Q: The target is a bacterial citrate lyase acyl carrier protein: MEIIKDALAGTLESSDVMVRIGPCDEPGIHLELESLVKQQFGNAIERVARETLAKLGVERAHVVIDDKGALECVLRARVQAAVMRAAEQTEIQWGAI

The starting design is a 90-residue minibinder: GKEDEALGDRIVAELEEDLDKVIEEADKKEKISKADEKRYEAAMKRALMKKIKKVKKLLPYELQSKYISRLILLHVLKIDQLMKVVKRKQ

A model of the two together, with the target as the first chain:
Amino acid sequence: MEIIKDALAGTLESSDVMVRIGPCDEPGIHLELESLVKQQFGNAIERVARETLAKLGVERAHVVIDDKGALECVLRARVQAAVMRAAEQTEIQWGAI
Amino acid sequence: GKEDEALGDRIVAELEEDLDKVIEEADKKEKISKADEKRYEAAMKRALMKKIKKVKKLLPYELQSKYISRLILLHVLKIDQLMKVVKRKQ
């Protein structure tokens, strides 16, 4: 999917995650991560987000993740929702999550 | 196995049906108040939580993460549909 506008999904509530995504002129995924559990789980959070973006065919994006302790299943859902909103797509890519 | 994935797929389809009923109810209204909007959103959330519980109860652990992700994503997209209906009637 091509990222054509800024979008977000999720909340800043406990056990949730806010994912923001926007267009980027530079190739690749430019990811910024904040997390209450960054020391212990930051690598896993980034890996899951990048894996989900790759399965959706996102090659260029700015991504900002603000995690309040979300489970991986929540993170996958929020990433896909943000991508779909930013690419203006309504058809769920079930295989990406 | 295949039986467990078929059950997971059925639970997702059941949530979609439940959420679509809420959207259809909202769409039949000529006007929607702020209180109505909150009531519809609460009904959508209760439907989601019920199906998440069903996944945790009936699916093997290895499939729970996958189907919970699918339920949450479906719910987000149906909320977007609901808000379009609500916006037109406010």

How does it sit?

A: All structures and binding effects here are computed, not measured. The binder's third helix lays I68, S69, I72, L73, V76 and L77 along a largely helical target surface, while its D80 forms a salt bridge with target R85. Binder V12 and R70 meet target W94.

Q: Binder L73 touches target Q80, A81, I92 and I97, and binder L77 touches target M84 and I92. Does L73T+L77Q weaken or strengthen binding?

A: It weakens predicted binding, so the start remains the baseline. No reliable pose emerges. Polar side chains probably suit this greasy patch poorly, though neither substitution is tested alone.

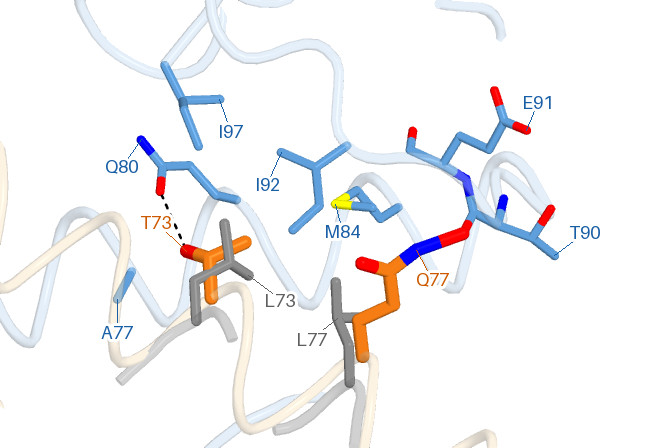
L73T+L77Q, with old side chains in gray, new ones in orange, and target residues including Q80, M84 and I92 in blue. Each close-up shows one of several predicted models, with close polar atoms joined by dashes; a bond that most other predictions lack is treated as absent in the text.

Q: Binder V12, in the first helix, touches target W94, and binder I72 touches target V74 and A77. Is binding lost with V12I+I72V?

A: Yes, predicted binding declines, and the placement becomes uncertain. Both substitutions stay hydrophobic, so shape may matter at one or both sites.

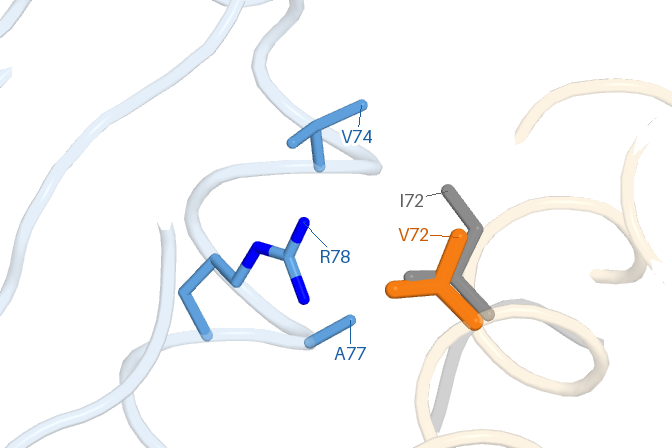
I72V beside target V74, A77 and R78.

Q: Binder S65 grazes target C73, while binder I72 rests on target V74 and A77. How would you classify the effect of S65A+I72L?

A: Predicted binding is essentially unchanged. Both new residues keep those contacts, suggesting that leucine supplies a comparable nonpolar surface.

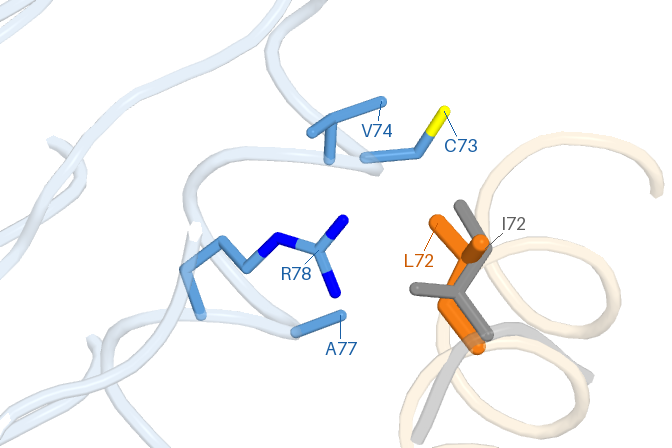
I72L beside target C73, V74, A77 and R78.

Q: A6E+I72Y changes that same isoleucine and a first-helix alanine with no stable target contact. Does it weaken or strengthen binding?

A: Neither; predicted binding is steady. Binder E6 finds no lasting partner, and Y72 lies against target V74 and R78. A salt bridge appears between binder K45 and target E13, without evident net benefit.

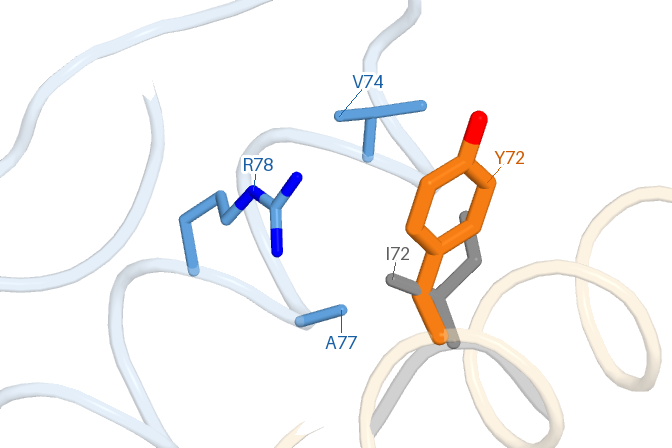
I72Y beside target V74, A77 and R78.

Q: Binder S69 touches target C73 and I97 and hydrogen-bonds to the C73 backbone. Is binding lost with S69K?

A: Yes, modelled binding declines, with no dependable pose. Lysine may be too long, or its charge unwelcome, at this close contact.

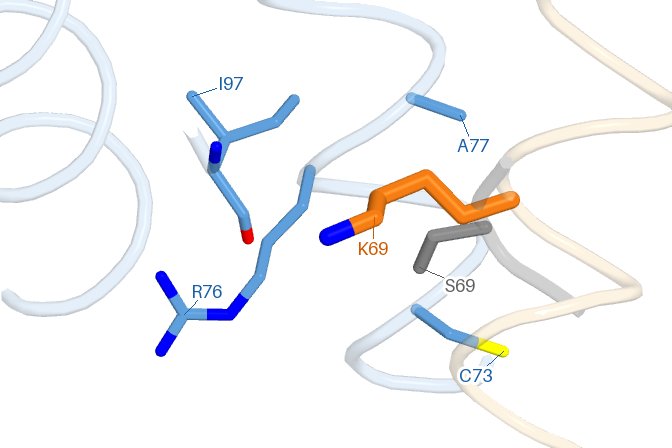
S69K beside target C73, R76, A77 and I97.

Q: L58K+I72Y replaces a second-helix leucine lacking stable target contacts and the isoleucine over target V74 and A77. Is binding increased, decreased or unchanged?

A: Unchanged, by prediction. Binder K58 has no steady partner, and Y72 touches only target V74. Position 72 again seems to have room for a ring without profiting from it.

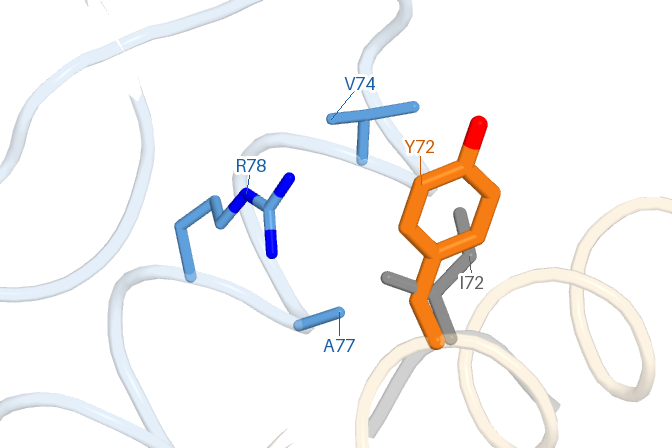
I72Y near target V74, A77 and R78.

Q: Binder S69 meets target C73 and I97, and binder V76 sits on target A81. Does S69A+V76D weaken or strengthen binding?

A: It greatly strengthens predicted binding, and this mutant becomes the baseline. Binder A69 keeps both neighbors but loses serine's hydrogen bond. Binder D76 still touches target A81, forms salt bridges with target R78 and R85, and both rests against R85 and makes a backbone hydrogen bond to it. Binder S65, I72 and D80 gain packing against target C73, R78 and R85, respectively. Placing a carboxylate between two arginines plausibly explains the gain, but alanine may contribute too.

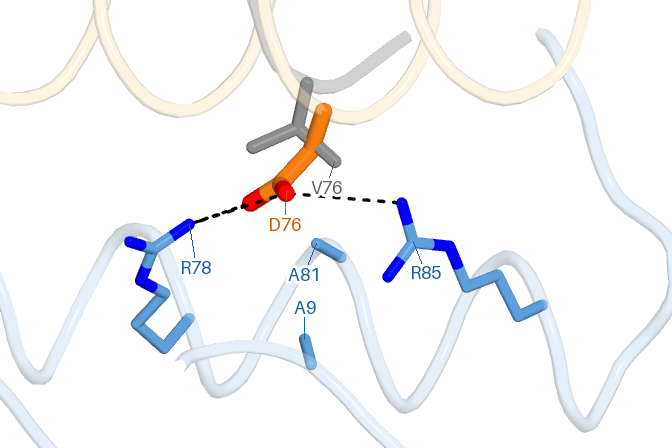
V76D beside target A9, R78, A81 and R85.

Q: Binder D36 and E41, in the second helix, make no lasting target contact. Is binding lost with D36E+E41A?

A: No, it is predicted to be preserved. Neither replacement engages the target, which probably explains why removing a charge here matters little.

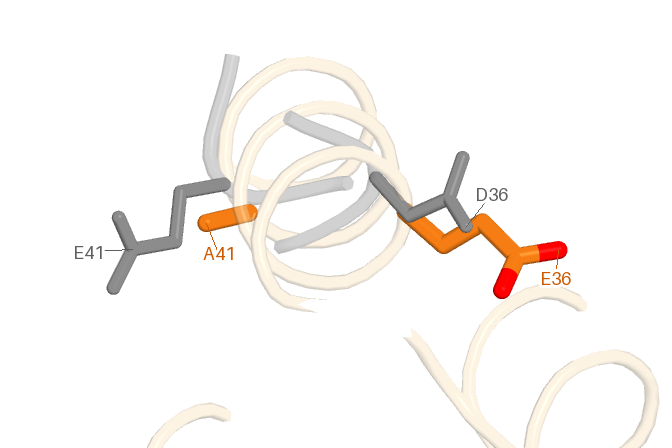
D36E+E41A, with no target residue close enough to draw.

Q: Binder Y61, in the third helix, also lacks a steady target partner. How would you classify Y61F?

A: Computed binding is unchanged. Phenylalanine finds no partner either, so the hydroxyl appears dispensable.

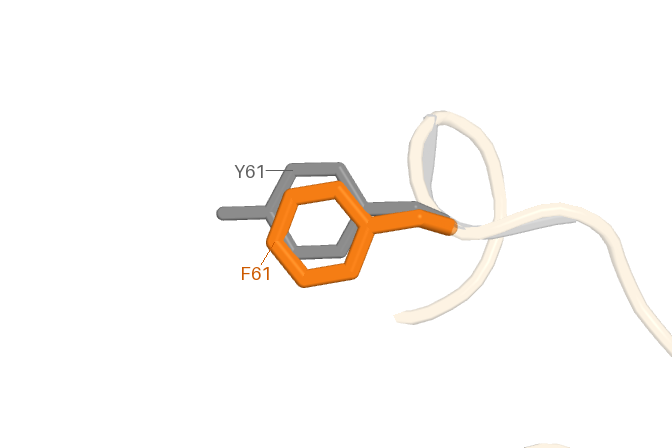
Y61F, with no target residue in drawing range.

Q: Binder I52, in the second helix, has no consistent target contact. Does I52V weaken or strengthen binding?

A: Neither; it is expected to hold steady. Valine also stays out of the interface, and the binder apparently tolerates the smaller side chain.

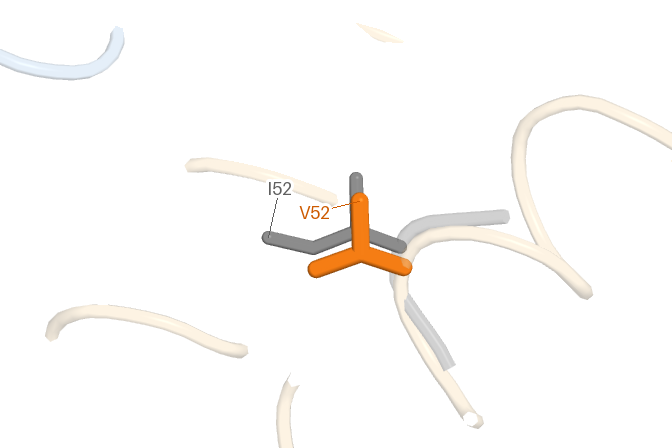
I52V, with no target residue near enough to show.

Q: In the baseline, binder R70 lies against target W94. Is binding lost with R70F?

A: Yes, predicted binding declines, although phenylalanine touches both target W94 and I97. The contacts do not explain the drop.

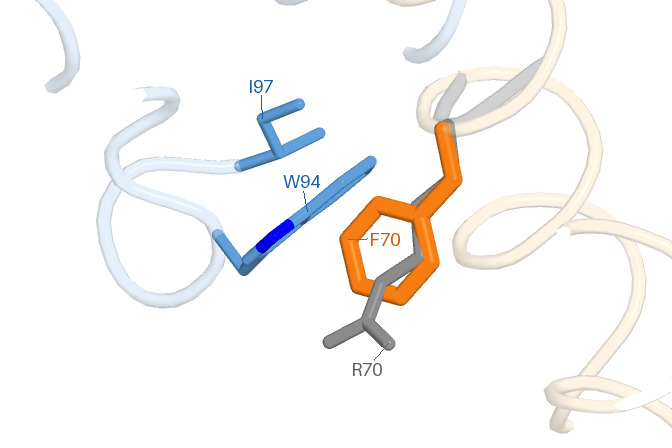
R70F beside target W94 and I97.

Q: Binder L73 nestles among target Q80, A81, I92 and I97. With L73I, is binding increased, decreased or unchanged?

A: Decreased, by prediction. Isoleucine reaches the same residues, so the cause may be subtler: branching next to the backbone could fit less well or make the helix less favorable.

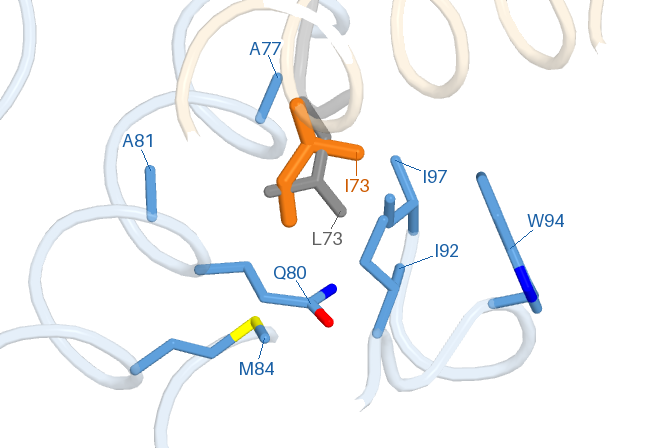
L73I among target residues including Q80, A81, I92 and I97.

Q: Binder S65 touches target C73, and binder D80 pairs with target R85. Does S65V+D80W weaken or strengthen binding?

A: Neither; modelled binding is steady. Binder V65 still touches target C73, while W80 spreads over target M84, R85, E88 and Q89. That broader surface may offset the lost salt bridge and the packing lost between binder I68 and target C73, and between binder D76 and target R85.

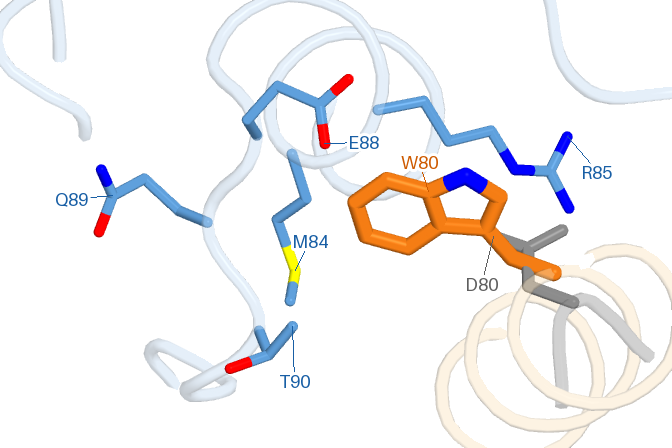
D80W beside target M84, R85, E88 and Q89.

Q: Binder D76 sits on target A81 and bridges target R78 and R85. Is binding lost with D76Y?

A: Yes, predicted binding declines sharply, and no trustworthy pose remains. Tyrosine removes the charge and adds bulk, either of which could disrupt this site. That supports an important role for aspartate.

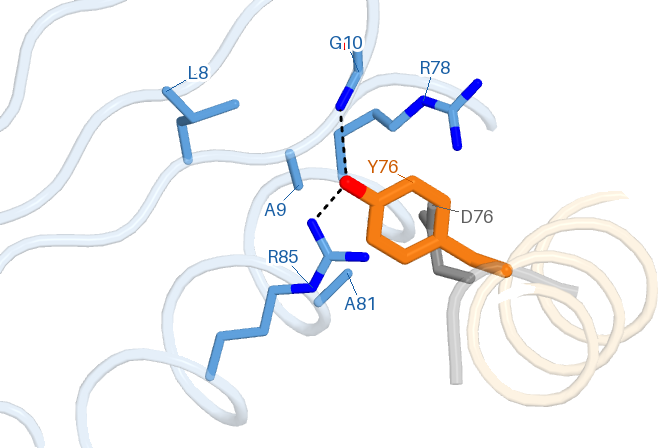
D76Y beside target residues including R78, A81 and R85.

Q: Binder I68 touches target C73, and binder L73 occupies the patch around target A81 and I92. How would you classify I68E+L73Q?

A: Predicted binding is greatly decreased, with no reliable placement. Burying charged or polar groups in place of hydrocarbon is probably costly, though each substitution's share is unknown.

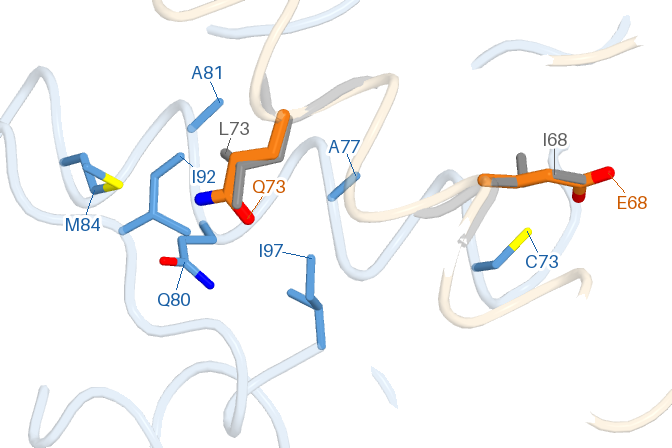
I68E+L73Q laid onto the earlier design's pose, near target residues including C73, A81 and I92.

Q: Binder S65 rests on target C73, and binder L74 just brushes target I92. Does S65M+L74V weaken or strengthen binding?

A: Neither; computed binding holds steady. Binder M65 reaches target L71 as well as C73, and binder V74 skims target I92 and W94. Both positions seem to be tolerant edges of the interface.

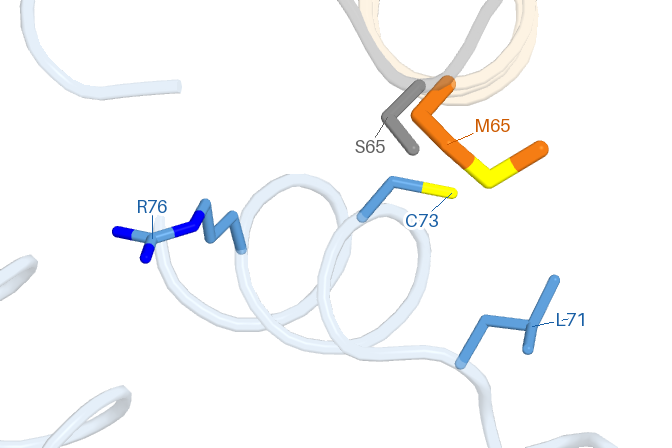
S65M beside target L71, C73 and R76.

Q: Binder I79, in the third helix, has no stable target contact. Is binding lost with I79D?

A: No, predicted binding improves, and this mutant becomes the baseline. Binder D79 has no steady partner either. Elsewhere, binder V12 gains contact with target W94, binder R70 hydrogen-bonds to that tryptophan's backbone, and binder L74 settles on target I92. Binder S65, I72 and L73 lose packing against target C73, R78 and I97, respectively. Extra negative charge might complement the target's arginines from a distance, but the contacts give no clear explanation.

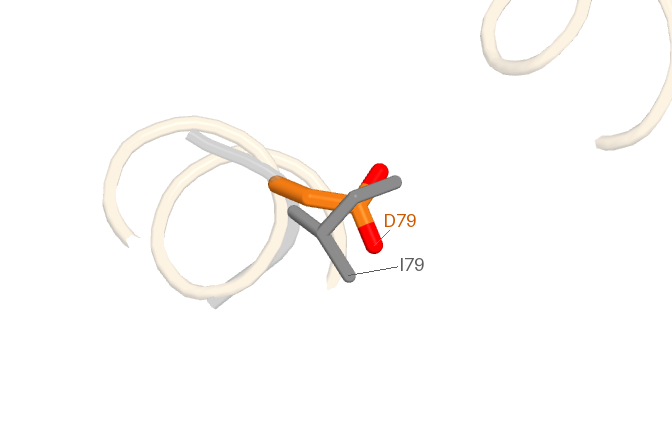
I79D, with no target residue close enough to draw.

Q: Which design is best overall?

A: S69A+V76D+I79D, which has a confidently modelled interface and is predicted to bind far better than the start: GKEDEALGDRIVAELEEDLDKVIEEADKKEKISKADEKRYEAAMKRALMKKIKKVKKLLPYELQSKYIARLILLHDLKDDQLMKVVKRKQ

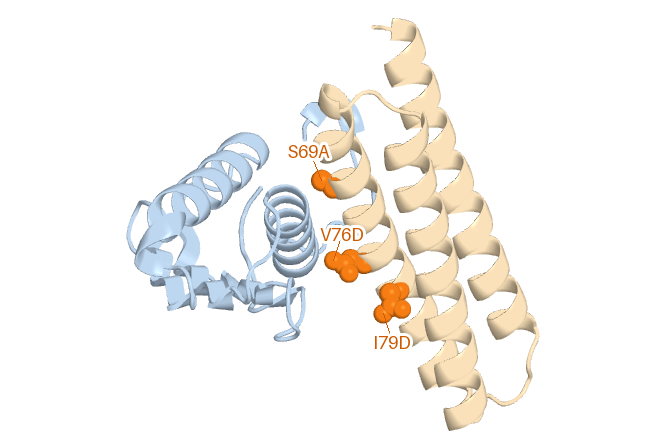
The final complex, with the target pale blue, the binder pale orange, and the side chains of S69A+V76D+I79D as orange spheres.

Q: What does this target want from a binder?

A: The predictions favor a helix combining hydrophobic packing with acidic side chains. Binder L73 and L77 cover the patch around target M84 and I92, binder I68 and a small residue at 69 meet target C73, and binder V12 and R70 hold target W94. Binder position 72, over target V74, accepts isoleucine, leucine or tyrosine.

In the best design, binder D76 pairs with target R78 and binder D80 with target R85, although a mutant with tryptophan at 80 does about as well as its baseline. Aspartate is also favored at binder position 79, without a direct contact.

On the binder, the predictions argue against lysine at 69, phenylalanine at 70, isoleucine at 73 and tyrosine at 76. Paired substitutions also caution against V12I+I72V and against making positions 68, 73 and 77 polar.